Q: What are the two sequences?

A: The target is PTS sugar transporter subunit IIA from Micrococcales, possibly a single domain of it: MARSVLEVVAPFPGTIVPLADVPDPVYAGGVVGPGIAVQPDLTDGALVVTAPCDGLVHALLPHAVMVVAEAGRSVLVHLGVRLETLGHVAAHAAVGDRVRTGEPLLSWSVGEADGGPDRLASPVVALQGSVSAVLAVAEAGDRVVRGQPLLFWS

The starting design is a minibinder of 83 residues: SLPSNAPALLDPDHPESTIEVAGYTFKVELLENGNVVVTSEEDGASVEVADRERVPYKANGKDYIAELFLKLDGLYILRLRLD

Co-folded model of the target and the binder:
Amino acid sequence: MARSVLEVVAPFPGTIVPLADVPDPVYAGGVVGPGIAVQPDLTDGALVVTAPCDGLVHALLPHAVMVVAEAGRSVLVHLGVRLETLGHVAAHAAVGDRVRTGEPLLSWSVGEADGGPDRLASPVVALQGSVSAVLAVAEAGDRVVRGQPLLFWS
Amino acid sequence: SLPSNAPALLDPDHPESTIEVAGYTFKVELLENGNVVVTSEEDGASVEVADRERVPYKANGKDYIAELFLKLDGLYILRLRLD
């Protein structure tokens, strides 16, 4: 039986950056999986990172969160790339929690963006997803709001 | 219960994780040298995986591929899949 399509949404507001343009060759080369990045819109240097889909919080690290959705589909949100300092991150969820789309996971008070604002581009990735199964529905340069669809993963 | 087929995410402050593949459970441990060890909880078989390696690994009577990604931000992603 075909599994349902997973909707992956923006975990915070921002501007869409193609994953290929992120200044980290592992993400840009697609090694982690297909996806998109979001350059965050910061309010007072801070943002709340919310669940991009329904699922279980499988990993919650200061710079990354992974939510595992139905049928084992793992969605990674990485906070910036190649940052020497991350700033302050406070957890709102714990590993093992079931979460729904939009539920707060982390608060990120952004530190220095070493190498400029391009390093704040934050990948949202279908971990090891097939390129043919993942459709990006947000276009490069688009502004998105929290909860706006980014990817559909079959 | 553990998410099925999810990769492990590790960093030096969170160097251990547990993953499940095809009904079997594996301990995943980040070493100080940056390598990752995968150990089957069922039969104790283990493999050590270095950065950017894809390593065949036999455990539980099955053949797996273990693959480690090393990120410059210190995030380590280990994927384990049936071969």
């Amino acid at each position: 039986m075909a599994r349902s399509v997973l909707e992956v949404v923006a975990p915070f507001p921002g501007t869409i950056v193609p994953l290929a343009d992120v200044p980290d060759p592992v993400y840009a080369g697609g090694v982690v999986g297909p996806g998109i990045a979001v350059q965050p819109d910061l309010t007072d240097g801070a943002l709340v990172v919310t669940a991009p889909c329904d699922g279980l919080v499988h990993a919650l690290l200061p710079h990354a969160v992974m939510v595992v959705a139905e049928a084992g589909r793992s969605v990674l949100v990485h906070l910036g790339v190649r940052l020497e300092t991350l700033g302050h991150v406070a957890a709102h969820a714990a590993v093992g929690d079931r979460v729904r789309t939009g539920e707060p996971l982390l608060s990120w008070s952004v530190g220095e963006a070493d190498g400029g604002p391009d390093r704040l581009a934050s990948p949202v990735v279908a971990l090891q997803g097939s390129v043919s199964a993942v459709l990006a529905v947000a276009e490069a340069g688009d502004r998105v709001v929290r909860g706006q669809p980014l990817l559909f993963w079959s | 219960s553990l998410p099925s087929n999810a990769p492990a995410l590790l960093d030096p402050d969170h160097p251990e994780s547990t993953i499940e593949v095809a009904g079997y459970t594996f301990k995943v441990e980040l070493l100080e040298n940056g390598n990752v060890v995968v150990t089957s909880e069922e039969d104790g078989a283990s493999v050590e995986v270095a950065d950017r390696e894809r390593v065949p690994y036999k455990a539980n009577g099955k053949d797996y591929i273990a693959e480690l990604f090393l990120k410059l931000d210190g995030l380590y992603i280990l994927r384990l899949r049936l071969d």

Q: Which site on the target is involved?

A: It takes in a helical stretch from P25 to Y27, strand residues such as H58, M66 and H78, and loop residues including D24, V32, H63, L127 and Q128. All structures and outcomes here are computed, and none has been tested by experiment. Each variant is compared with the working design, the best so far, which begins as the starting sequence.

Q: What does P to S at position 7 do?

A: P7 lies in the binder's first strand. The starting design has no reliable docking, so no contacts can be assigned to it. The modelled interface is about the same after the swap, and the serine version also fails to settle on the target. Proline stays.

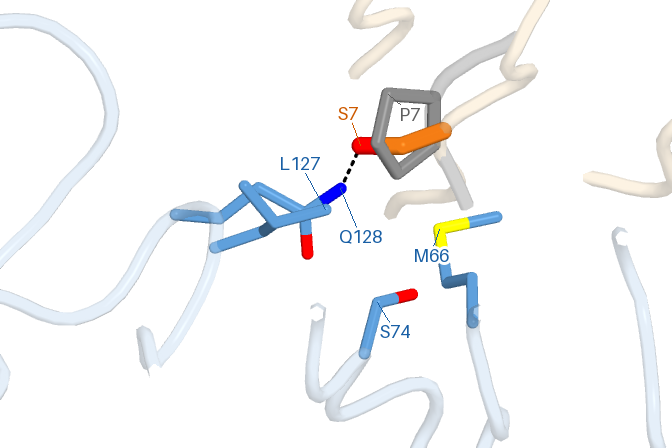
P to S at binder position 7 near target M66, S74, L127 and Q128, with the old side chain gray, the new one orange and target residues blue. Here and below, any dashes link polar atoms that lie close in one sampled model; the text follows the consensus of the predictions, so the two can differ.

Q: And L to I at position 10?

A: L10 is in the same strand, with no known partner. This variant is inferior by the score and is dropped. Its placement is still uncertain, so contacts cannot explain the loss.

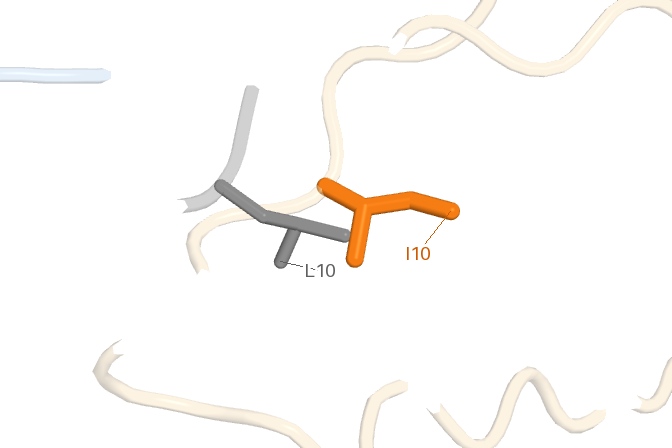
L to I at binder position 10, with no target residue close enough to draw.

Q: What about D to N at position 11?

A: D11 is a binder loop residue, again without assignable contacts. Predicted binding hardly moves. Removing the negative charge yields no dependable pose, and aspartate is kept.

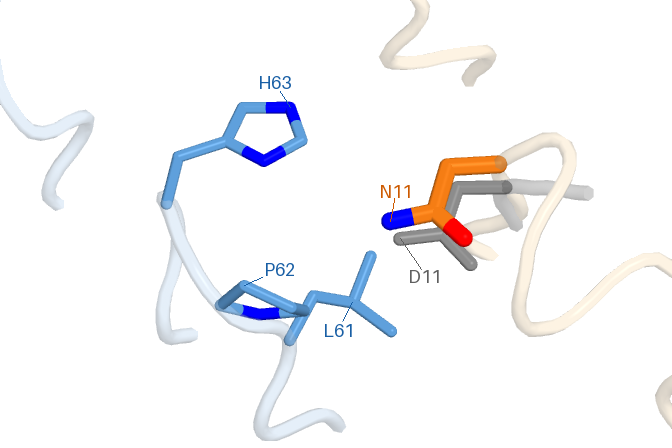
D to N at binder position 11, with target L61, P62 and H63.

Q: How does R to W at position 79 fare?

A: R79 sits in the binder's eighth strand, its partners unknown. The variant is about level by the score. Trading a long, charged side chain for a bulky aromatic one leaves the docking unresolved, so the swap is not retained.

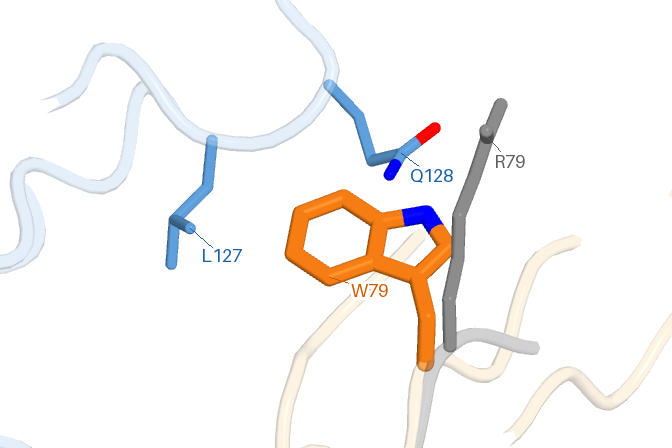
R to W at binder position 79, with target L127 and Q128.

Q: What happens with L to K at position 9?

A: L9 belongs to the first strand and has no established contacts in the starting design. The variant is expected to be a weaker binder and is set aside. A charge may be unwelcome here, but with neither version docked convincingly, that is a guess.

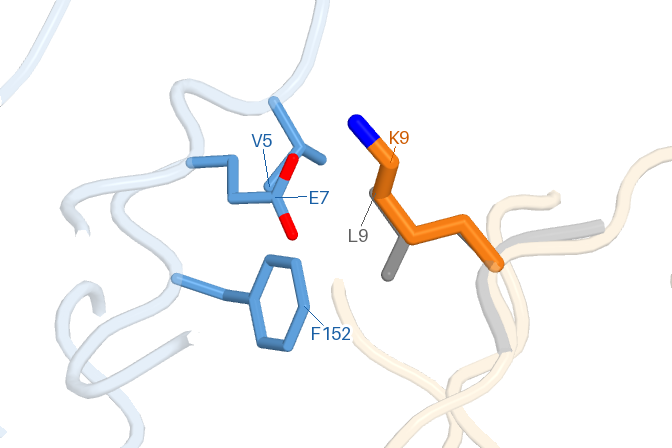
L to K at binder position 9, with the old binder laid onto the new pose and target V5, E7 and F152 drawn.

Q: And R to T at position 79?

A: The old residue is again that arginine with no assignable partner. The modelled interface improves, and this becomes the working design. There is now a credible pose, with binder T79 resting against target Q128. Threonine is short, branched and well suited to strands. Since tryptophan did not help, compactness probably matters more than just losing the charge.

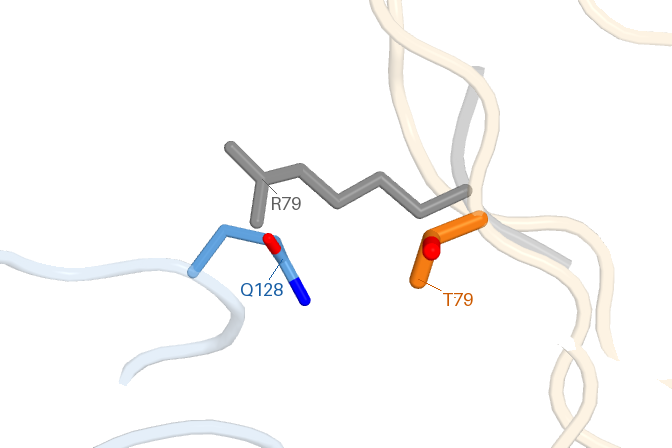
R to T at binder position 79, with target Q128.

Q: What comes of S to D at position 1?

A: S1, at the binder's tip, makes no lasting contact with the target. The variant is far inferior by the score and is discarded. The docking becomes uncertain again, a large effect that the contacts do not account for.

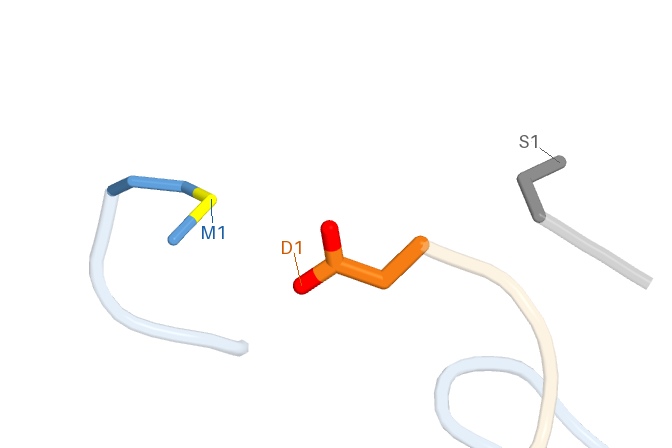
S to D at binder position 1, with target M1.

Q: What does K to L at position 71 do?

A: K71, in the binder's seventh strand, lies against target V26 and Y27. The variant is expected to be a much stronger binder, and it takes over as the working design. L71 keeps both partners and adds target D24 and H78. Next door, binder L72 now packs against target D24 and P25 and forms a backbone hydrogen bond to D24. Leucine can be buried against valine and tyrosine without the cost of taking a charge out of water, which probably lets the neighbouring loop settle closer.

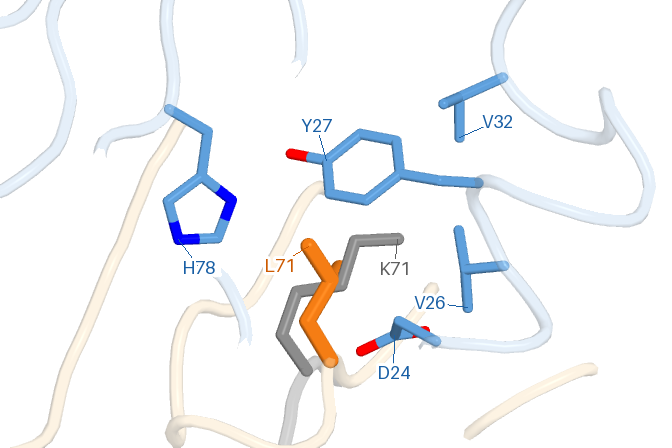
K to L at binder position 71, with target D24, V26, Y27, V32 and H78.

Q: How about L to M at position 9?

A: In the working design, binder L9 rests on target A59 and M66. The modelled interface deteriorates, so leucine remains. M9 keeps those partners and also reaches target L61, A64, V65 and L76, but binder L75 loses touch with target A64. The longer, more flexible chain may crowd its neighbour. Lysine, also long and flexible, lost here too, and touching more residues need not mean fitting better.

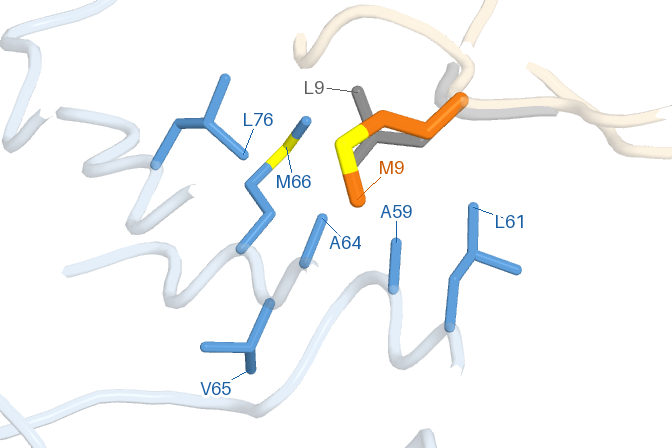
L to M at binder position 9, with target A59, L61, A64, V65, M66 and L76.

Q: And L to Y at position 72?

A: Binder L72 is the loop residue against target D24 and P25, with the backbone hydrogen bond to D24. By the score, the two versions are about even. Y72 keeps all of this and extends to target R82. A backbone bond needs no particular side chain, which may explain the tolerance. The working design keeps leucine.

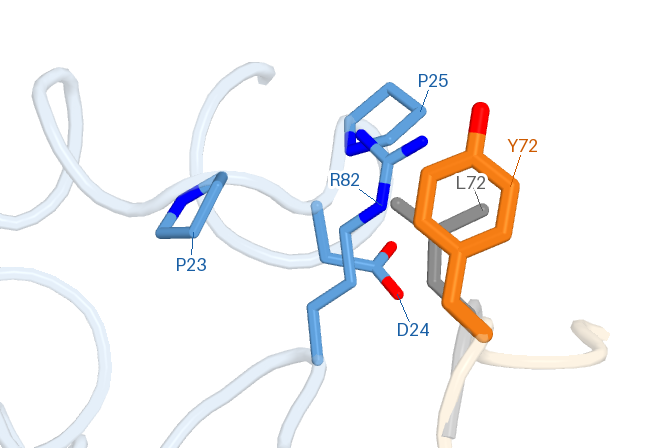
L to Y at binder position 72, with target P23, D24, P25 and R82.

Q: What about L to F at position 71?

A: Binder L71 touches target D24, V26, Y27 and H78. The variant is expected to bind about as well, and is not adopted. F71 has the same partners. Elsewhere, binder P7 gains a backbone hydrogen bond to target H58, while binder L9 and I77 meet target L76 and L127 respectively, to no net benefit. The patch seems to accept either nonpolar shape.

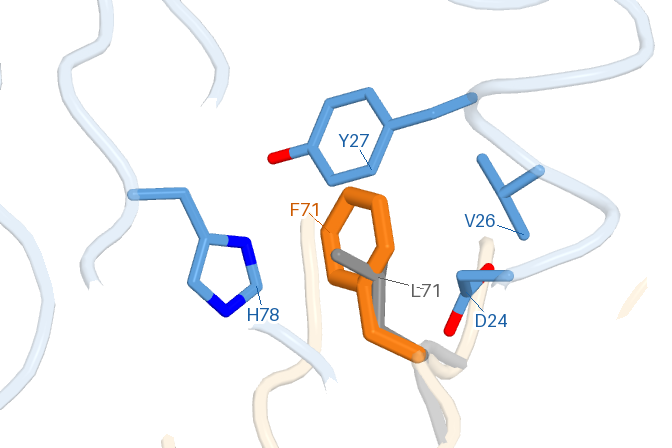
L to F at binder position 71, with target D24, V26, Y27 and H78.

Q: What follows from R to I at position 81?

A: R81, in the binder's eighth strand, has no consistent target partner. The modelled interface holds steady. I81 does lean on target Q128, but a peripheral contact with a polar side chain probably adds little. Arginine stays.

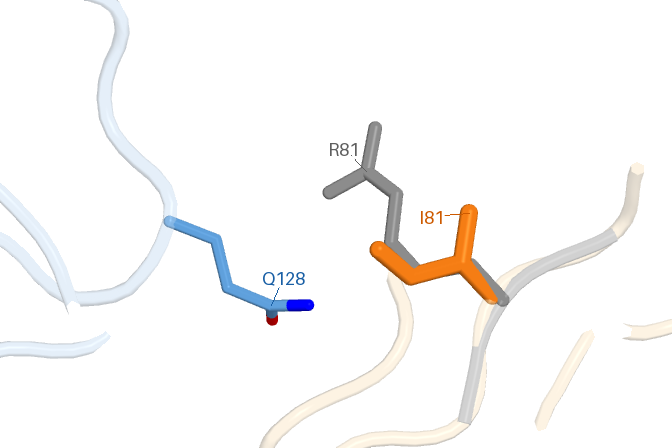
R to I at binder position 81, with target Q128.

Q: And P to V at position 7?

A: Binder P7 now packs against target M66 and L127. This variant is far superior by the score and becomes the working design. V7 holds both partners and adds target Q128. Binder N5 also packs against Q128 and hydrogen-bonds to it, and binder P3 reaches target G72. Valine favors strands and restores the backbone NH that proline lacks, so it may help the whole segment lie along the target. Serine also has that NH, but is small and polar, and its neutral result came before there was a settled pose.

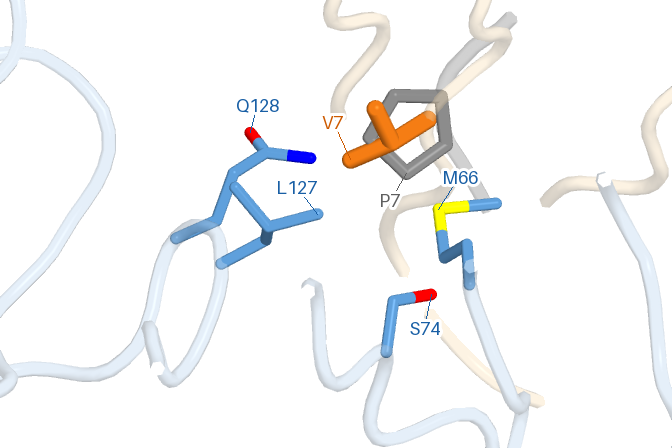
P to V at binder position 7, with target M66, S74, L127 and Q128.

Q: What does L to R at position 71 do?

A: Binder L71 currently sits against target D24, V26 and Y27. With arginine the design is expected to be a weaker binder, so leucine is kept. R71 forms a salt bridge with target D24 and still touches V26 and Y27. However, binder L72 loses its backbone bond to D24 and its packing on target P25, and binder D73 parts from target V81. The salt bridge apparently cannot pay for the disturbed loop. Both positively charged residues at this position trail leucine, while phenylalanine matches it.

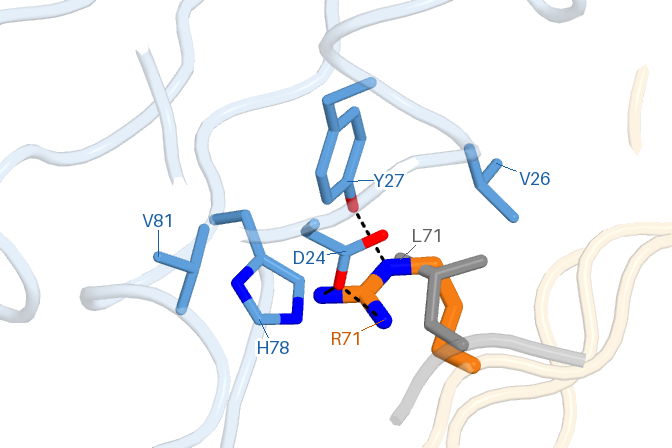
L to R at binder position 71, with target D24, V26, Y27, H78 and V81.

Q: How does R to Y at position 81 fare?

A: Binder R81 only grazes target Q128. The score is essentially unchanged, and the swap is left out. Y81 also just brushes Q128, while binder N5 and A6 lose their hydrogen bonds to it and V7 its packing there. Those particular contacts may therefore be dispensable, and may not be the whole reason valine helps.

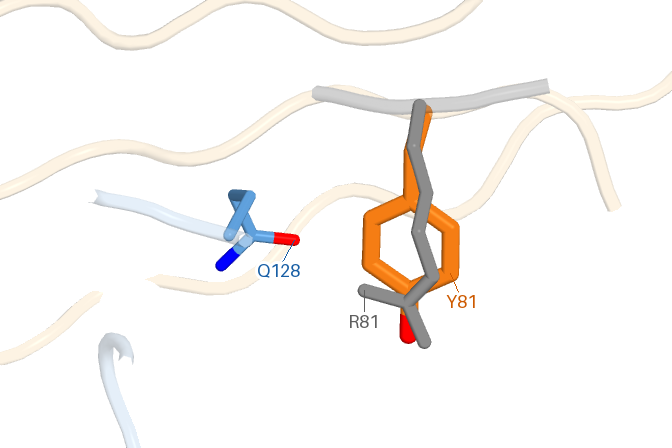
R to Y at binder position 81, with target Q128.

Q: What about P to N at position 3?

A: P3, in the binder's opening loop, rests on target A71 and G72. The modelled interface neither improves nor deteriorates appreciably. N3 stays against G72 and hydrogen-bonds to its backbone, but no longer touches A71, plausibly an even trade. Proline is retained.

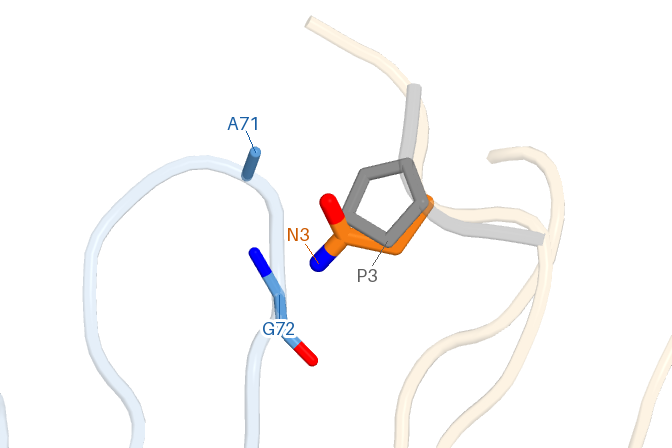
P to N at binder position 3, with target A71 and G72.

Q: And L to E at position 70?

A: L70, in the binder's seventh strand, makes only glancing contact with target V26. Expected binding is much the same, so the working design stands. E70 is equally marginal, and binder L9 picks up target L76. Neighbouring side chains in a strand point opposite ways, so this one probably faces away from the patch under position 71, leaving room for a charge.

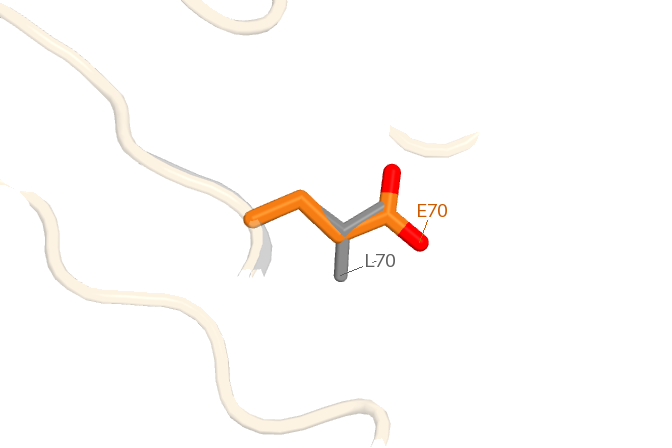
L to E at binder position 70, with no target residue close enough to draw.

Q: Which design is best overall?

A: It carries R to T at position 79, K to L at position 71 and P to V at position 7. It is expected to be a far stronger binder than the start, and its interface is predicted with confidence. Its sequence is: SLPSNAVALLDPDHPESTIEVAGYTFKVELLENGNVVVTSEEDGASVEVADRERVPYKANGKDYIAELFLLLDGLYILTLRLD

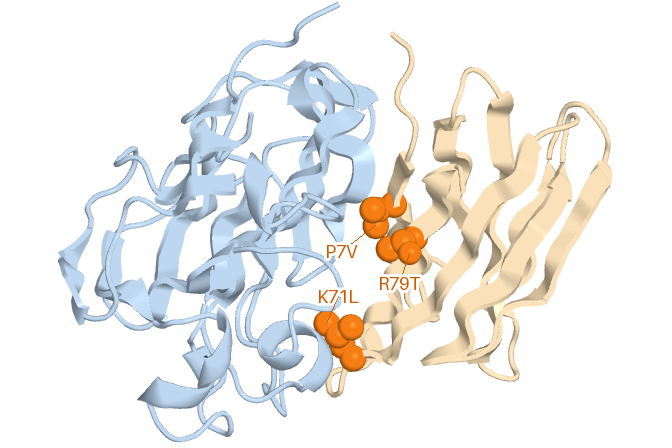
The whole final complex, with the target pale blue, the binder pale orange and the side chains that differ from the start as orange spheres.

Q: What does this target want from a binder?

A: The predictions favor nonpolar strand residues on two patches. Binder position 71 needs leucine or phenylalanine against target V26 and Y27. On the other patch, valine suits binder position 7 against target M66 and L127, and leucine suits position 9 against target A59 and M66. A compact threonine is preferred at binder position 79, beside target Q128.

Around these, the model has binder L72 making its backbone bond to target D24, and binder D73 hydrogen-bonding to target H63 and H78. Binder F69 covers target V26, V31 and V32, and binder L75 packs against target A64 and H78, though D73, F69 and L75 are never varied. Binder positions 3, 70, 72 and 81 tolerate the swaps tried.

The predictions disfavor a positive charge at binder position 71, even with a salt bridge, as well as long, flexible side chains at 9, proline at 7, bulky residues at 79 and, for unclear reasons, aspartate at 1 and isoleucine at 10.